# Engineering an antibody Fv against an antibiotic biosynthesis monooxygenase

The target is an antibiotic biosynthesis monooxygenase from Pseudomonadota.

Target sequence: MVIEITNYYALPGQFEAVLAQREHASQVRAELGLPAGRIFRKLEGAGPDVRWECYFENRAAYEADLARRNNSAEFRAARECMHTLLERFERHLQTEADTSRIVADPLRNC

Starting Fv, numbered sequentially along each chain: VH: DVQLKQSGPGLVQPSQSLSITCTVSGFSLTSNHVHWVRQSPGKGLEWLGVIVPNGGAFYNAAFISRLTISKDNSKSQVFFKMNSLQANDTGIYYCGRMASDEGLDYWGQGTSVTVSS VL: DIQMTQTTSSLSASLGDRVTISCRASQDIFGDLNWYQQKPDGTVKLLIYYANNLQSGVPSRFSGSGSGTDYSLTISNLEQEDIATYFCQQMFNRPYTFGGGTKLEIK

In silico complex, binder last:
């Protein structure tokens, strides 16, 4: 299980435009036969204004998806438009941690 | 036929301003990005900034205090202005187009800039 | 800022050779890498975008490959007109930084 996370930090006054553009990017993904993922908006606190998450069965599935989108002129145009709305952009790739091997309480020294 | 033609001074005194006009043809500034890149012997190619279709500009943080990029869509002109030039700003300055293809597919001829004391 | 490193600054090869030029990013750039050719007269041409997409009008003897932090440009059947300096550039995040260049000369 691999999760791709993208974090979007909007330019002043551009929050709704970023959200709309992320929705458009998910439509382009669906047209390419790719998972649309899930879109989250900031509720409160520090962090991105908009976050997108997508789960992949394995690393190979993620890399095939990345290659597919990178070779799409429509997706590249969507990504380029997004960057005009952003102060900051982050991409992270993570895997689910195996918690079945967690040893005794790691917080006992706190 | 896509072209970017650059004009502006080649010799600049220290502490003065550099102004370059990039006049474009074969594409619209309302649907294309224009980037600025310089080439110097000491630092090679450096990305300086971009002006995007909606008129917003984004700058390399190293230059943001002294660089302004602007445009006139109706005249098909992009304007580059950099203040407080020093000897290490000597180099060749380029404008370049980016369409939706994610690269600079057409470049201006370059403006050779020499900062002499 | 993402640093782009081309460790080979100069390369000599013979006509007809196969040449590989390397580029390394200081972090993952997710395939968002371009290759440019600068001729001795200073003219610059886009060769490859998004790591492995050949720009229109570029000869098929040019190809790009790589992923993550490591990317390569390959020229097969080297021709006289391929004498140039080759630059990589990342466009994953601003500022869109370039490699230091690799100058290709014919023996």
């Amino acid at each position: 299980m691999v999760i791709e996370i993208t974090n979007y930090y909007a330019l002043p006054g551009q929050f709704e435009a970023v959200l709309a553009q992320r929705e458009h990017a998910s439509q382009v993904r669906a047209e390419l036969g790719l998972p649309a993922g899930r879109i989250f908006r900031k509720l409160e606190g520090a962090g991105p204004d908009v976050r997108w998450e997508c789960y992949f069965e394995n690393r190979a599935a993620y890399e095939a998806d990345l290659a597919r989108r990178n070779n799409s002129a429509e997706f590249r145009a969507a990504r380029e438009c997004m960057h005009t709305l952003l102060e900051r952009f982050e991409r992270h790739l993570q895997t689910e941690a195996d918690t079945s091997r967690i040893v005794a309480d790691p917080l006992r020294n706190c | 036929d896509v072209q970017l033609k650059q004009s502006g001074p080649g010799l600049v005194q220290p502490s003065q301003s550099l102004s370059i006009t990039c006049t474009v043809s074969g594409f619209s500034l309302t649907s294309n990005h224009v980037h600025w890149v310089r080439q110097s012997p000491g630092k090679g190619l450096e990305w300086l900034g971009v002006i995007v279709p909606n008129g917003g500009a984004f700058y390399n943080a190293a230059f943001i205090s002294r660089l302004t990029i602007s445009k006139d869509n109706s005249k098909s002109q992009v304007f580059f202005k950099m203040n407080s030039l020093q000897a290490n700003d000597t180099g060749i300055y380029y404008c370049g187009r980016m369409a939706s293809d994610e690269g600079l597919d057409y470049w201006g001829q370059g403006t050779s800039v020499t900062v002499s004391s | 800022d993402i640093q782009m490193t081309q460790t080979t600054s100069s390369l000599s090869a013979s006509l007809g050779d196969r040449v590989t030029i390397s580029c390394r990013a200081s972090q993952d750039i997710f395939g968002d890498l371009n290759w440019y050719q600068q001729k001795p007269d200073g003219t610059v041409k886009l060769l490859i975008y998004y790591a492995n997409n050949l720009q229109s009008g570029v000869p098929s003897r040019f190809s790009g490959s790589g992923s993550g932090t490591d990317y390569s440009l390959t020229i097969s059947n080297l021709e006289q007109e391929d004498i140039a300096t080759y630059f990589c550039q990342q466009m994953f995040n601003r500022p869109y930084t370039f490699g230091g260049g690799t100058k290709l000369e014919i023996k």

All structures and changes in binding described here are computed predictions, not laboratory measurements.

## Design 1: VH D101->S

Predicted binding for VH D101->S is about equal to that of the parent sequence, meaning the best design so far. The aspartate forms a salt bridge with target R76, whereas serine only grazes that residue. The charge pair therefore appears dispensable, but the mutation is not kept.

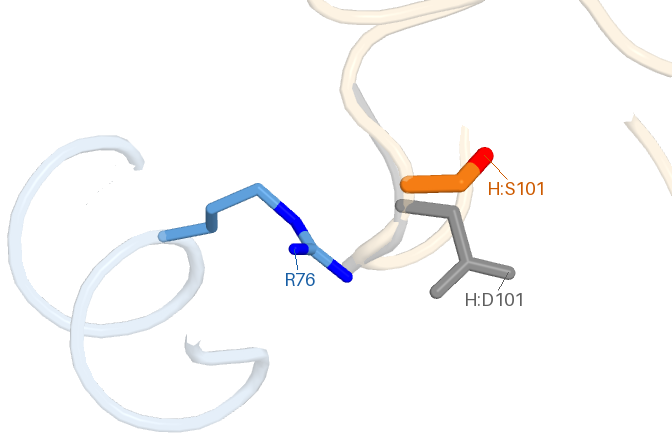
VH D101->S beside target R76, with the old side chain in gray, the new one in orange and the target in blue. These views use one predicted model apiece and draw its polar contacts as dashes; a bond that most other predictions lack is treated as absent in the text.

## Design 2: VH G56->R/S100->P/D101->S

Introduced together, VH G56->R/S100->P/D101->S give an improved predicted affinity. In CDR-H2, where glycine has no stable contact, arginine lies against target L11 and hydrogen-bonds to the T84 backbone. In CDR-H3, proline trades packing on target A77 for a faint contact with E80, while serine replaces the R76 salt bridge with packing against A73 and R76.

Arginine's reach and proline's rigidity may both help, but their effects cannot be separated. This variant becomes the parent sequence.

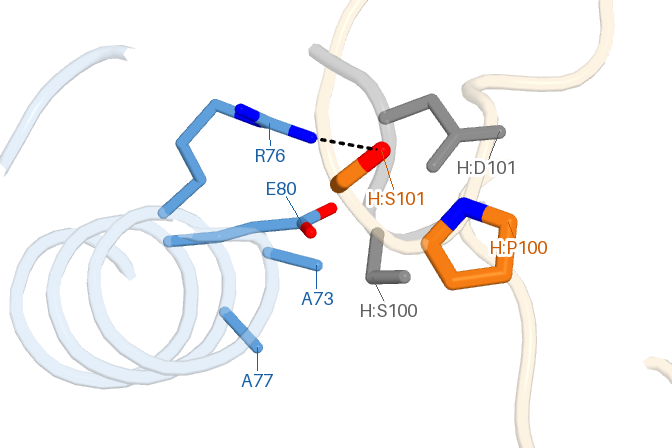
VH S100->P/D101->S with target A73, R76, A77 and E80.

## Design 3: VL Y50->E

The modelled interaction between the target and the VL Y50->E variant suffers greatly. The CDR-L2 tyrosine rests on target N70 and R76. Glutamate keeps the R76 contact and adds a salt bridge to R79, but loses N70. A charge pair seems a poor substitute for the broad ring, and tyrosine stays.

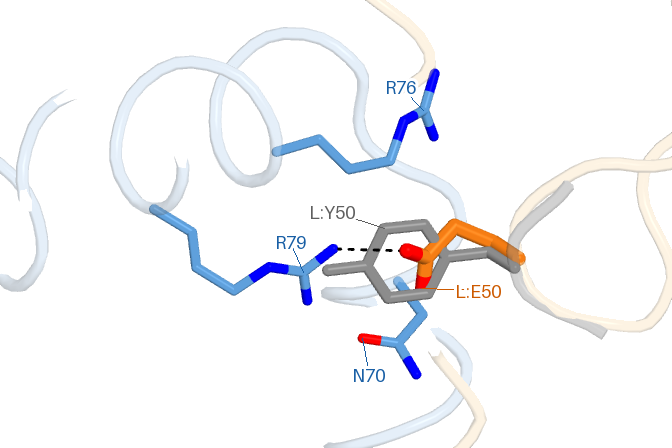
VL Y50->E with target N70, R76 and R79.

## Design 4: VH F58->I

Predicted binding for VH F58->I is far worse than that of the parent sequence. The CDR-H2 phenylalanine sits against target L11 and T84, while the variant cannot be placed reliably on the target. Since isoleucine is also hydrophobic, the ring's size or shape probably matters. Phenylalanine is retained.

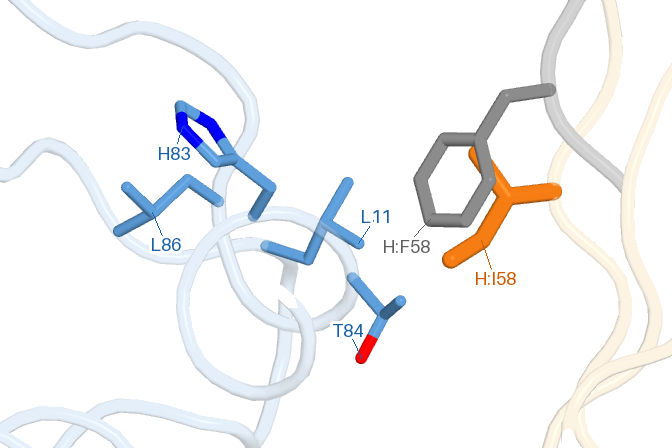
VH F58->I with target L11, H83, T84 and L86.

## Design 5: VH M98->H / VL Y50->N/N93->I

Combining VH M98->H with VL Y50->N/N93->I severely compromises the expected affinity. Histidine preserves methionine's packing on target E80. However, VL N50 scarcely reaches target N70 and R76, and VL I93 loses asparagine's hydrogen bond to the target F89 backbone. Elsewhere, VH P100 gains contact with target A77 and VL F30 loses target L66. The VL losses are plausible causes, though neither mutation is isolated, and the set is discarded.

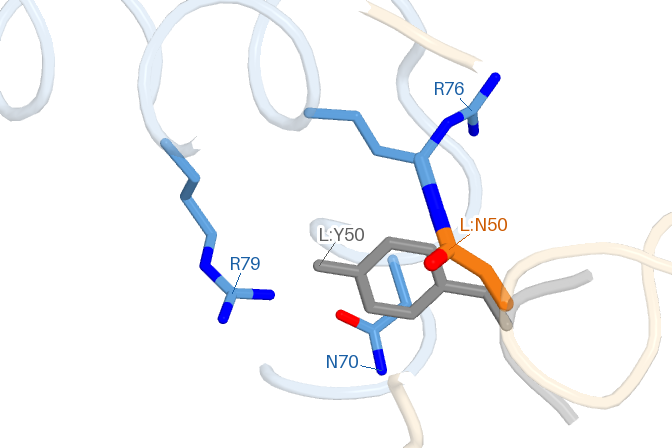
VL Y50->N with target N70, R76 and R79.

## Design 6: VL F30->V

The computed interaction with the VL F30->V variant suffers heavily, so phenylalanine remains. Both CDR-L1 residues pack against target L66 and R91 and make a backbone hydrogen bond to N70. Nearby, VL D28 gains a salt bridge to target R91, while VL N53 loses its hydrogen bond to target N71. These shifts hardly explain so large a drop; valine may simply bury less surface.

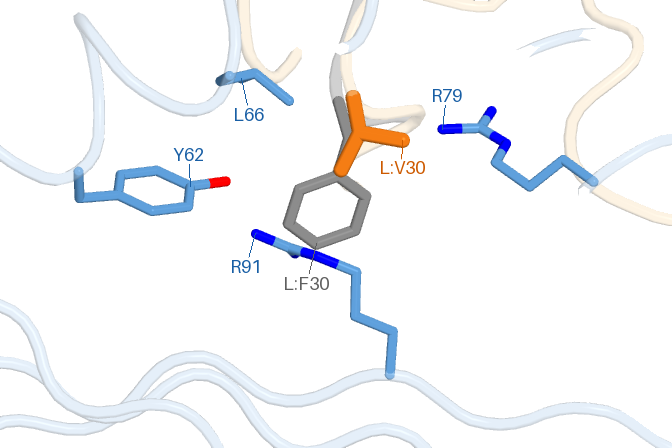
VL F30->V with target Y62, L66, R79 and R91.

## Design 7: VH H33->Y

Predicted binding for VH H33->Y is better than that of the parent sequence. The CDR-H1 histidine packs against and hydrogen-bonds to target E80. Tyrosine bonds to the E80 backbone and extends to T84, a longer reach that may help in this setting. The mutation is carried forward, although VL D32 now lies near the like charge of target E80.

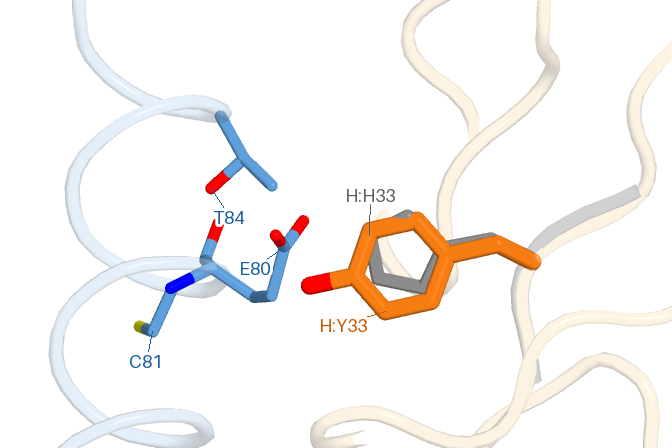
VH H33->Y with target E80, C81 and T84.

## Design 8: VL D32->Y

Introduced into the binder, VL D32->Y roughly conserves the predicted affinity. Aspartate pairs with target R79 but lies near the negative E80. Tyrosine instead leans on R79 and hydrogen-bonds to R79 and R91, while VL M91 adds a backbone hydrogen bond to target R79. These gains apparently balance the lost salt bridge, and the parent sequence stands.

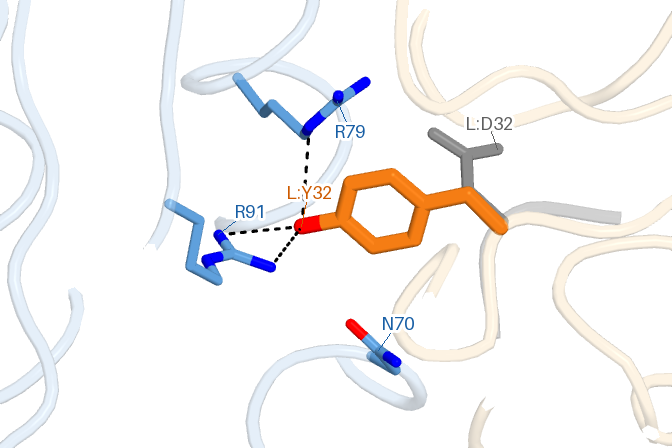
VL D32->Y with target N70, R79 and R91.

## Design 9: VH N54->S/F58->Y / VL N93->Q

The modelled interaction with the VH N54->S/F58->Y / VL N93->Q variant suffers greatly, and no dependable binding arrangement emerges. In the parent sequence, VH N54 only brushes target T84, VH F58 covers target L11 and T84, and VL N93 bonds to the target F89 backbone. An extra hydroxyl or a longer amide might disturb a close fit, but the cause is unresolved. None is kept.

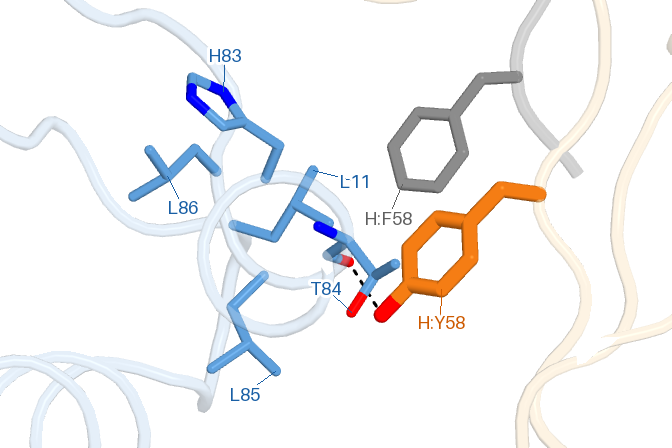
VH F58->Y with target L11, H83, T84, L85 and L86.

## Design 10: VH Y33->S / VL G31->D/R94->M

Expected binding for VH Y33->S / VL G31->D/R94->M is far worse than that of the parent sequence, which is retained. The mutations remove the tyrosine that meets target E80 and T84 and the arginine that bonds to the H83 and L86 backbone. They also put a charge where glycine skims target N70. The variant's placement is too uncertain to define new contacts, and no single mutation can be blamed.

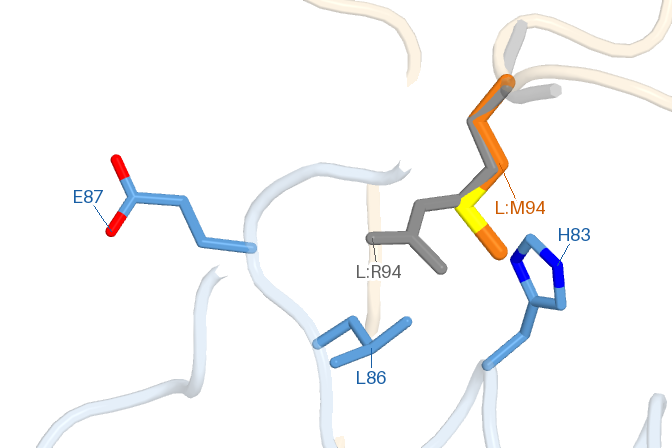
VL R94->M, overlaid on the pose of the parent sequence, with target H83, L86 and E87.

## Design 11: VH F58->T/P100->N / VL G31->Q

Together, VH F58->T/P100->N and VL G31->Q sharply compromise the predicted affinity. Threonine largely loses the packing on target L11 and T84. Asparagine exchanges contact with target A77 for a backbone hydrogen bond to R76, and glutamine only grazes L66 and N70. Neighbouring contacts also rearrange, with VH R56 leaving target L11. Uncovering that leucine is a plausible but unproven cause, consistent with design 4. The set is dropped.

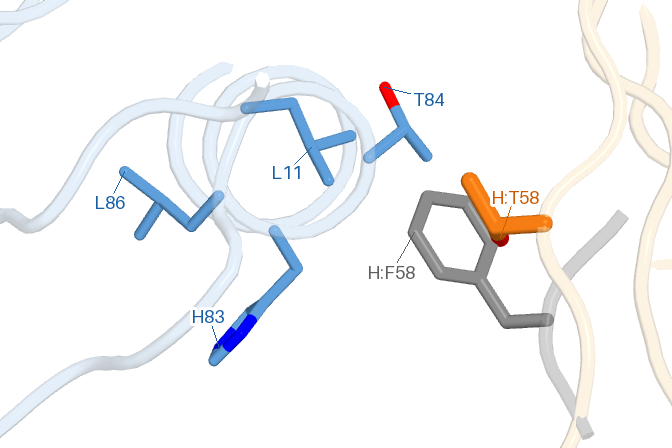
VH F58->T with target L11, H83, T84 and L86.

## Design 12: VH M98->K

The computed interaction between the target and the VH M98->K variant benefits. Methionine now has little contact with target E80, whereas lysine packs against it and forms a salt bridge. VL D32 is no longer close to this target glutamate, and VH Y33 loses its hydrogen bond to it. Better charge matching probably outweighs that loss, and lysine joins the parent sequence.

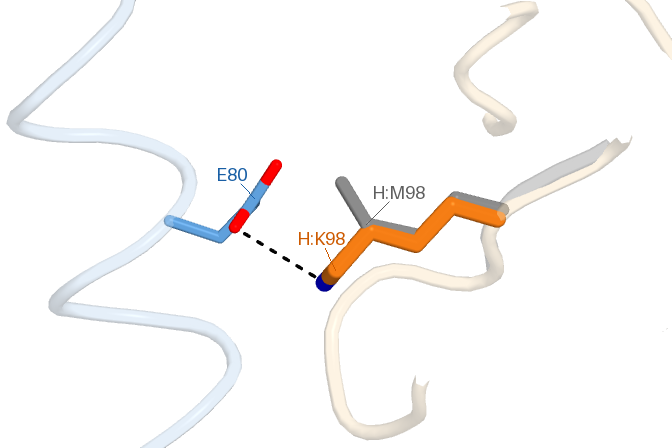
VH M98->K with target E80.

## Design 13: VL Y49->R

Predicted binding for VL Y49->R about matches that of the parent sequence. This framework tyrosine hardly meets target R76, and arginine brings a like charge near it. VH S101 gains a backbone hydrogen bond to target E80, while VH Y33, K98 and P100 lose packing on target E80 or A77. The position seems peripheral enough to tolerate the mutation, which is not adopted.

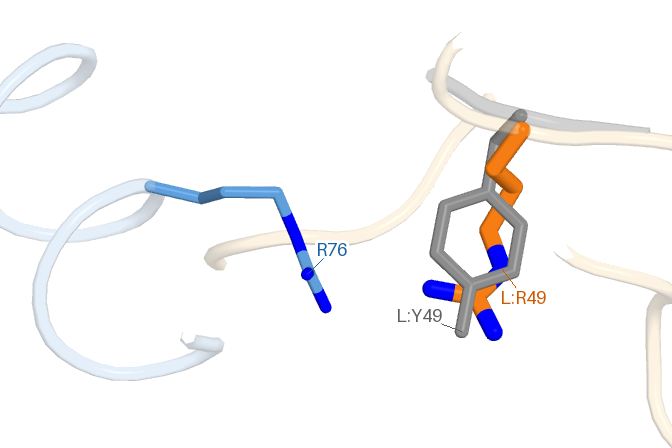
VL Y49->R with target R76.

## Design 14: VL R94->Y

Introduced alone, VL R94->Y severely compromises the expected affinity. The CDR-L3 arginine hydrogen-bonds to the backbone of target H83 and L86, where a helix ends, but tyrosine merely brushes H83. Helix ends often expose carbonyl oxygens, which would suit arginine's several hydrogen-bond donors. Arginine stays.

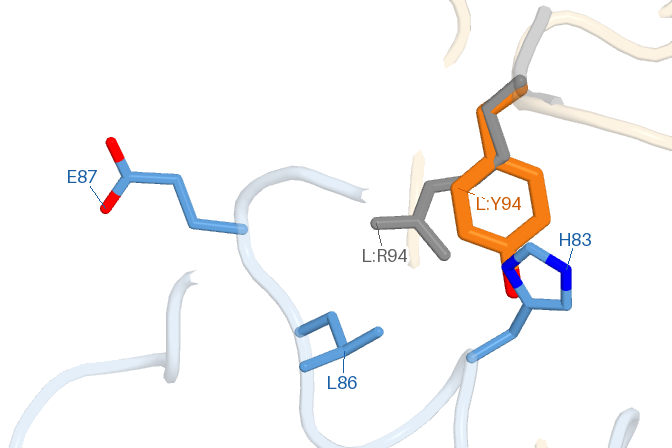
VL R94->Y with target H83, L86 and E87.

## Design 15: VH Y33->Q

The modelled interaction with the VH Y33->Q variant is essentially unaffected. Glutamine keeps the packing on target E80 but not T84. VH K98 and P100 lose packing on target E80 and A77 respectively, while VH S101 gains a backbone hydrogen bond to target E80. With VH K98 present, the ring appears optional, but the parent sequence is unchanged.

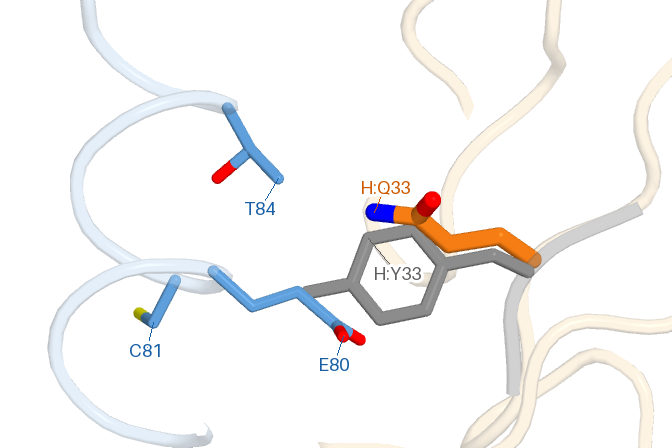
VH Y33->Q with target E80, C81 and T84.

## Design 16: VH S101->T

Predicted binding for VH S101->T is about level with that of the parent sequence. Threonine retains serine's contact with target A73 and its backbone hydrogen bond to R76, losing only the packing on R76. That packing seems to contribute little, and serine is left in place.

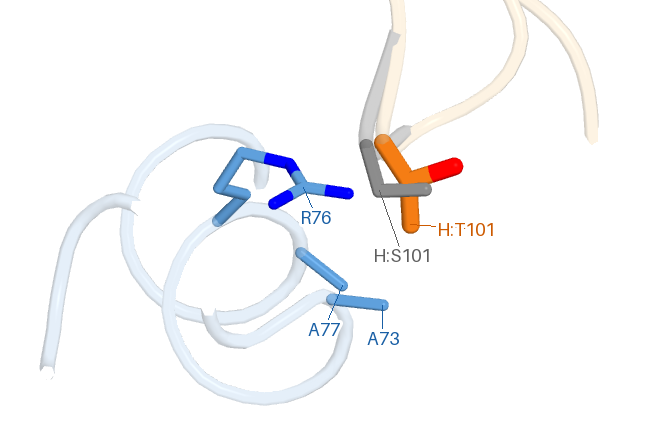
VH S101->T with target A73, R76 and A77.

## Design 17: VL F92->W

Introduced into the binder, VL F92->W lowers the predicted affinity and is rejected. Both CDR-L3 residues lie against target R79, F89 and R91 and make a backbone hydrogen bond to R79. With tryptophan, VL Y50 gains a hydrogen bond to target R79, but VL N93 trades its bond to the target F89 backbone for simple packing. The larger ring may displace its neighbour.

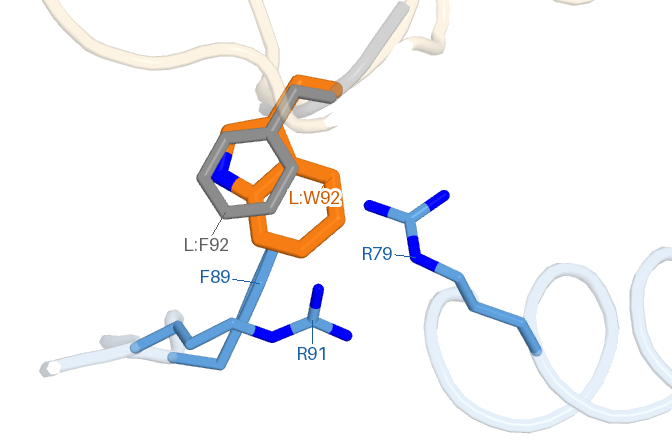
VL F92->W with target R79, F89 and R91.

## The resulting Fv and what the target favors

The best design overall is design 12, which carries VH H33->Y/G56->R/M98->K/S100->P/D101->S and an unchanged VL. It is predicted to bind far better than the starting Fv, and its interface is modelled with confidence.

Final sequence: VH: DVQLKQSGPGLVQPSQSLSITCTVSGFSLTSNYVHWVRQSPGKGLEWLGVIVPNGRAFYNAAFISRLTISKDNSKSQVFFKMNSLQANDTGIYYCGRKAPSEGLDYWGQGTSVTVSS VL: DIQMTQTTSSLSASLGDRVTISCRASQDIFGDLNWYQQKPDGTVKLLIYYANNLQSGVPSRFSGSGSGTDYSLTISNLEQEDIATYFCQQMFNRPYTFGGGTKLEIK

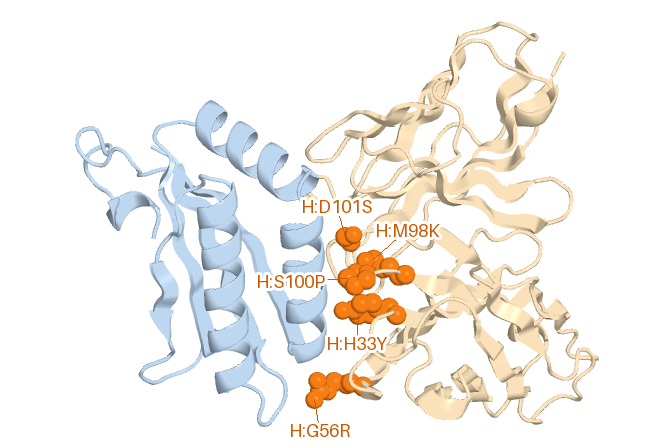
The whole final complex, with the target in pale blue, the binder in pale orange and side chains that differ from the start as orange spheres.

The predictions favor a binder anchored by aromatic side chains: VH F58 on target L11 and T84, VL F30 on target L66 and R91, VL Y50 on target N70 and R76, and VL F92 on target R79, F89 and R91. They also favor two long, positive side chains, with VL R94 bonding to the target backbone at H83 and L86 and VH K98 pairing with target E80.

VH R56, P100 and S101 are favored as a group. There is more freedom at VH 33 (tyrosine or glutamine), VH 101 (small polar residues), VL 32 (aspartate or tyrosine) and VL 49 (tyrosine or arginine). VL N93 is prudent to keep for its bond to the target F89 backbone, although it is never mutated alone.

The predictions argue against smaller, nonaromatic residues at VH 58, VL 30 and VL 50, a larger ring at VL 92, and loss of the arginine at VL 94. They give no support for sacrificing aromatic packing to gain a salt bridge with the target's arginines.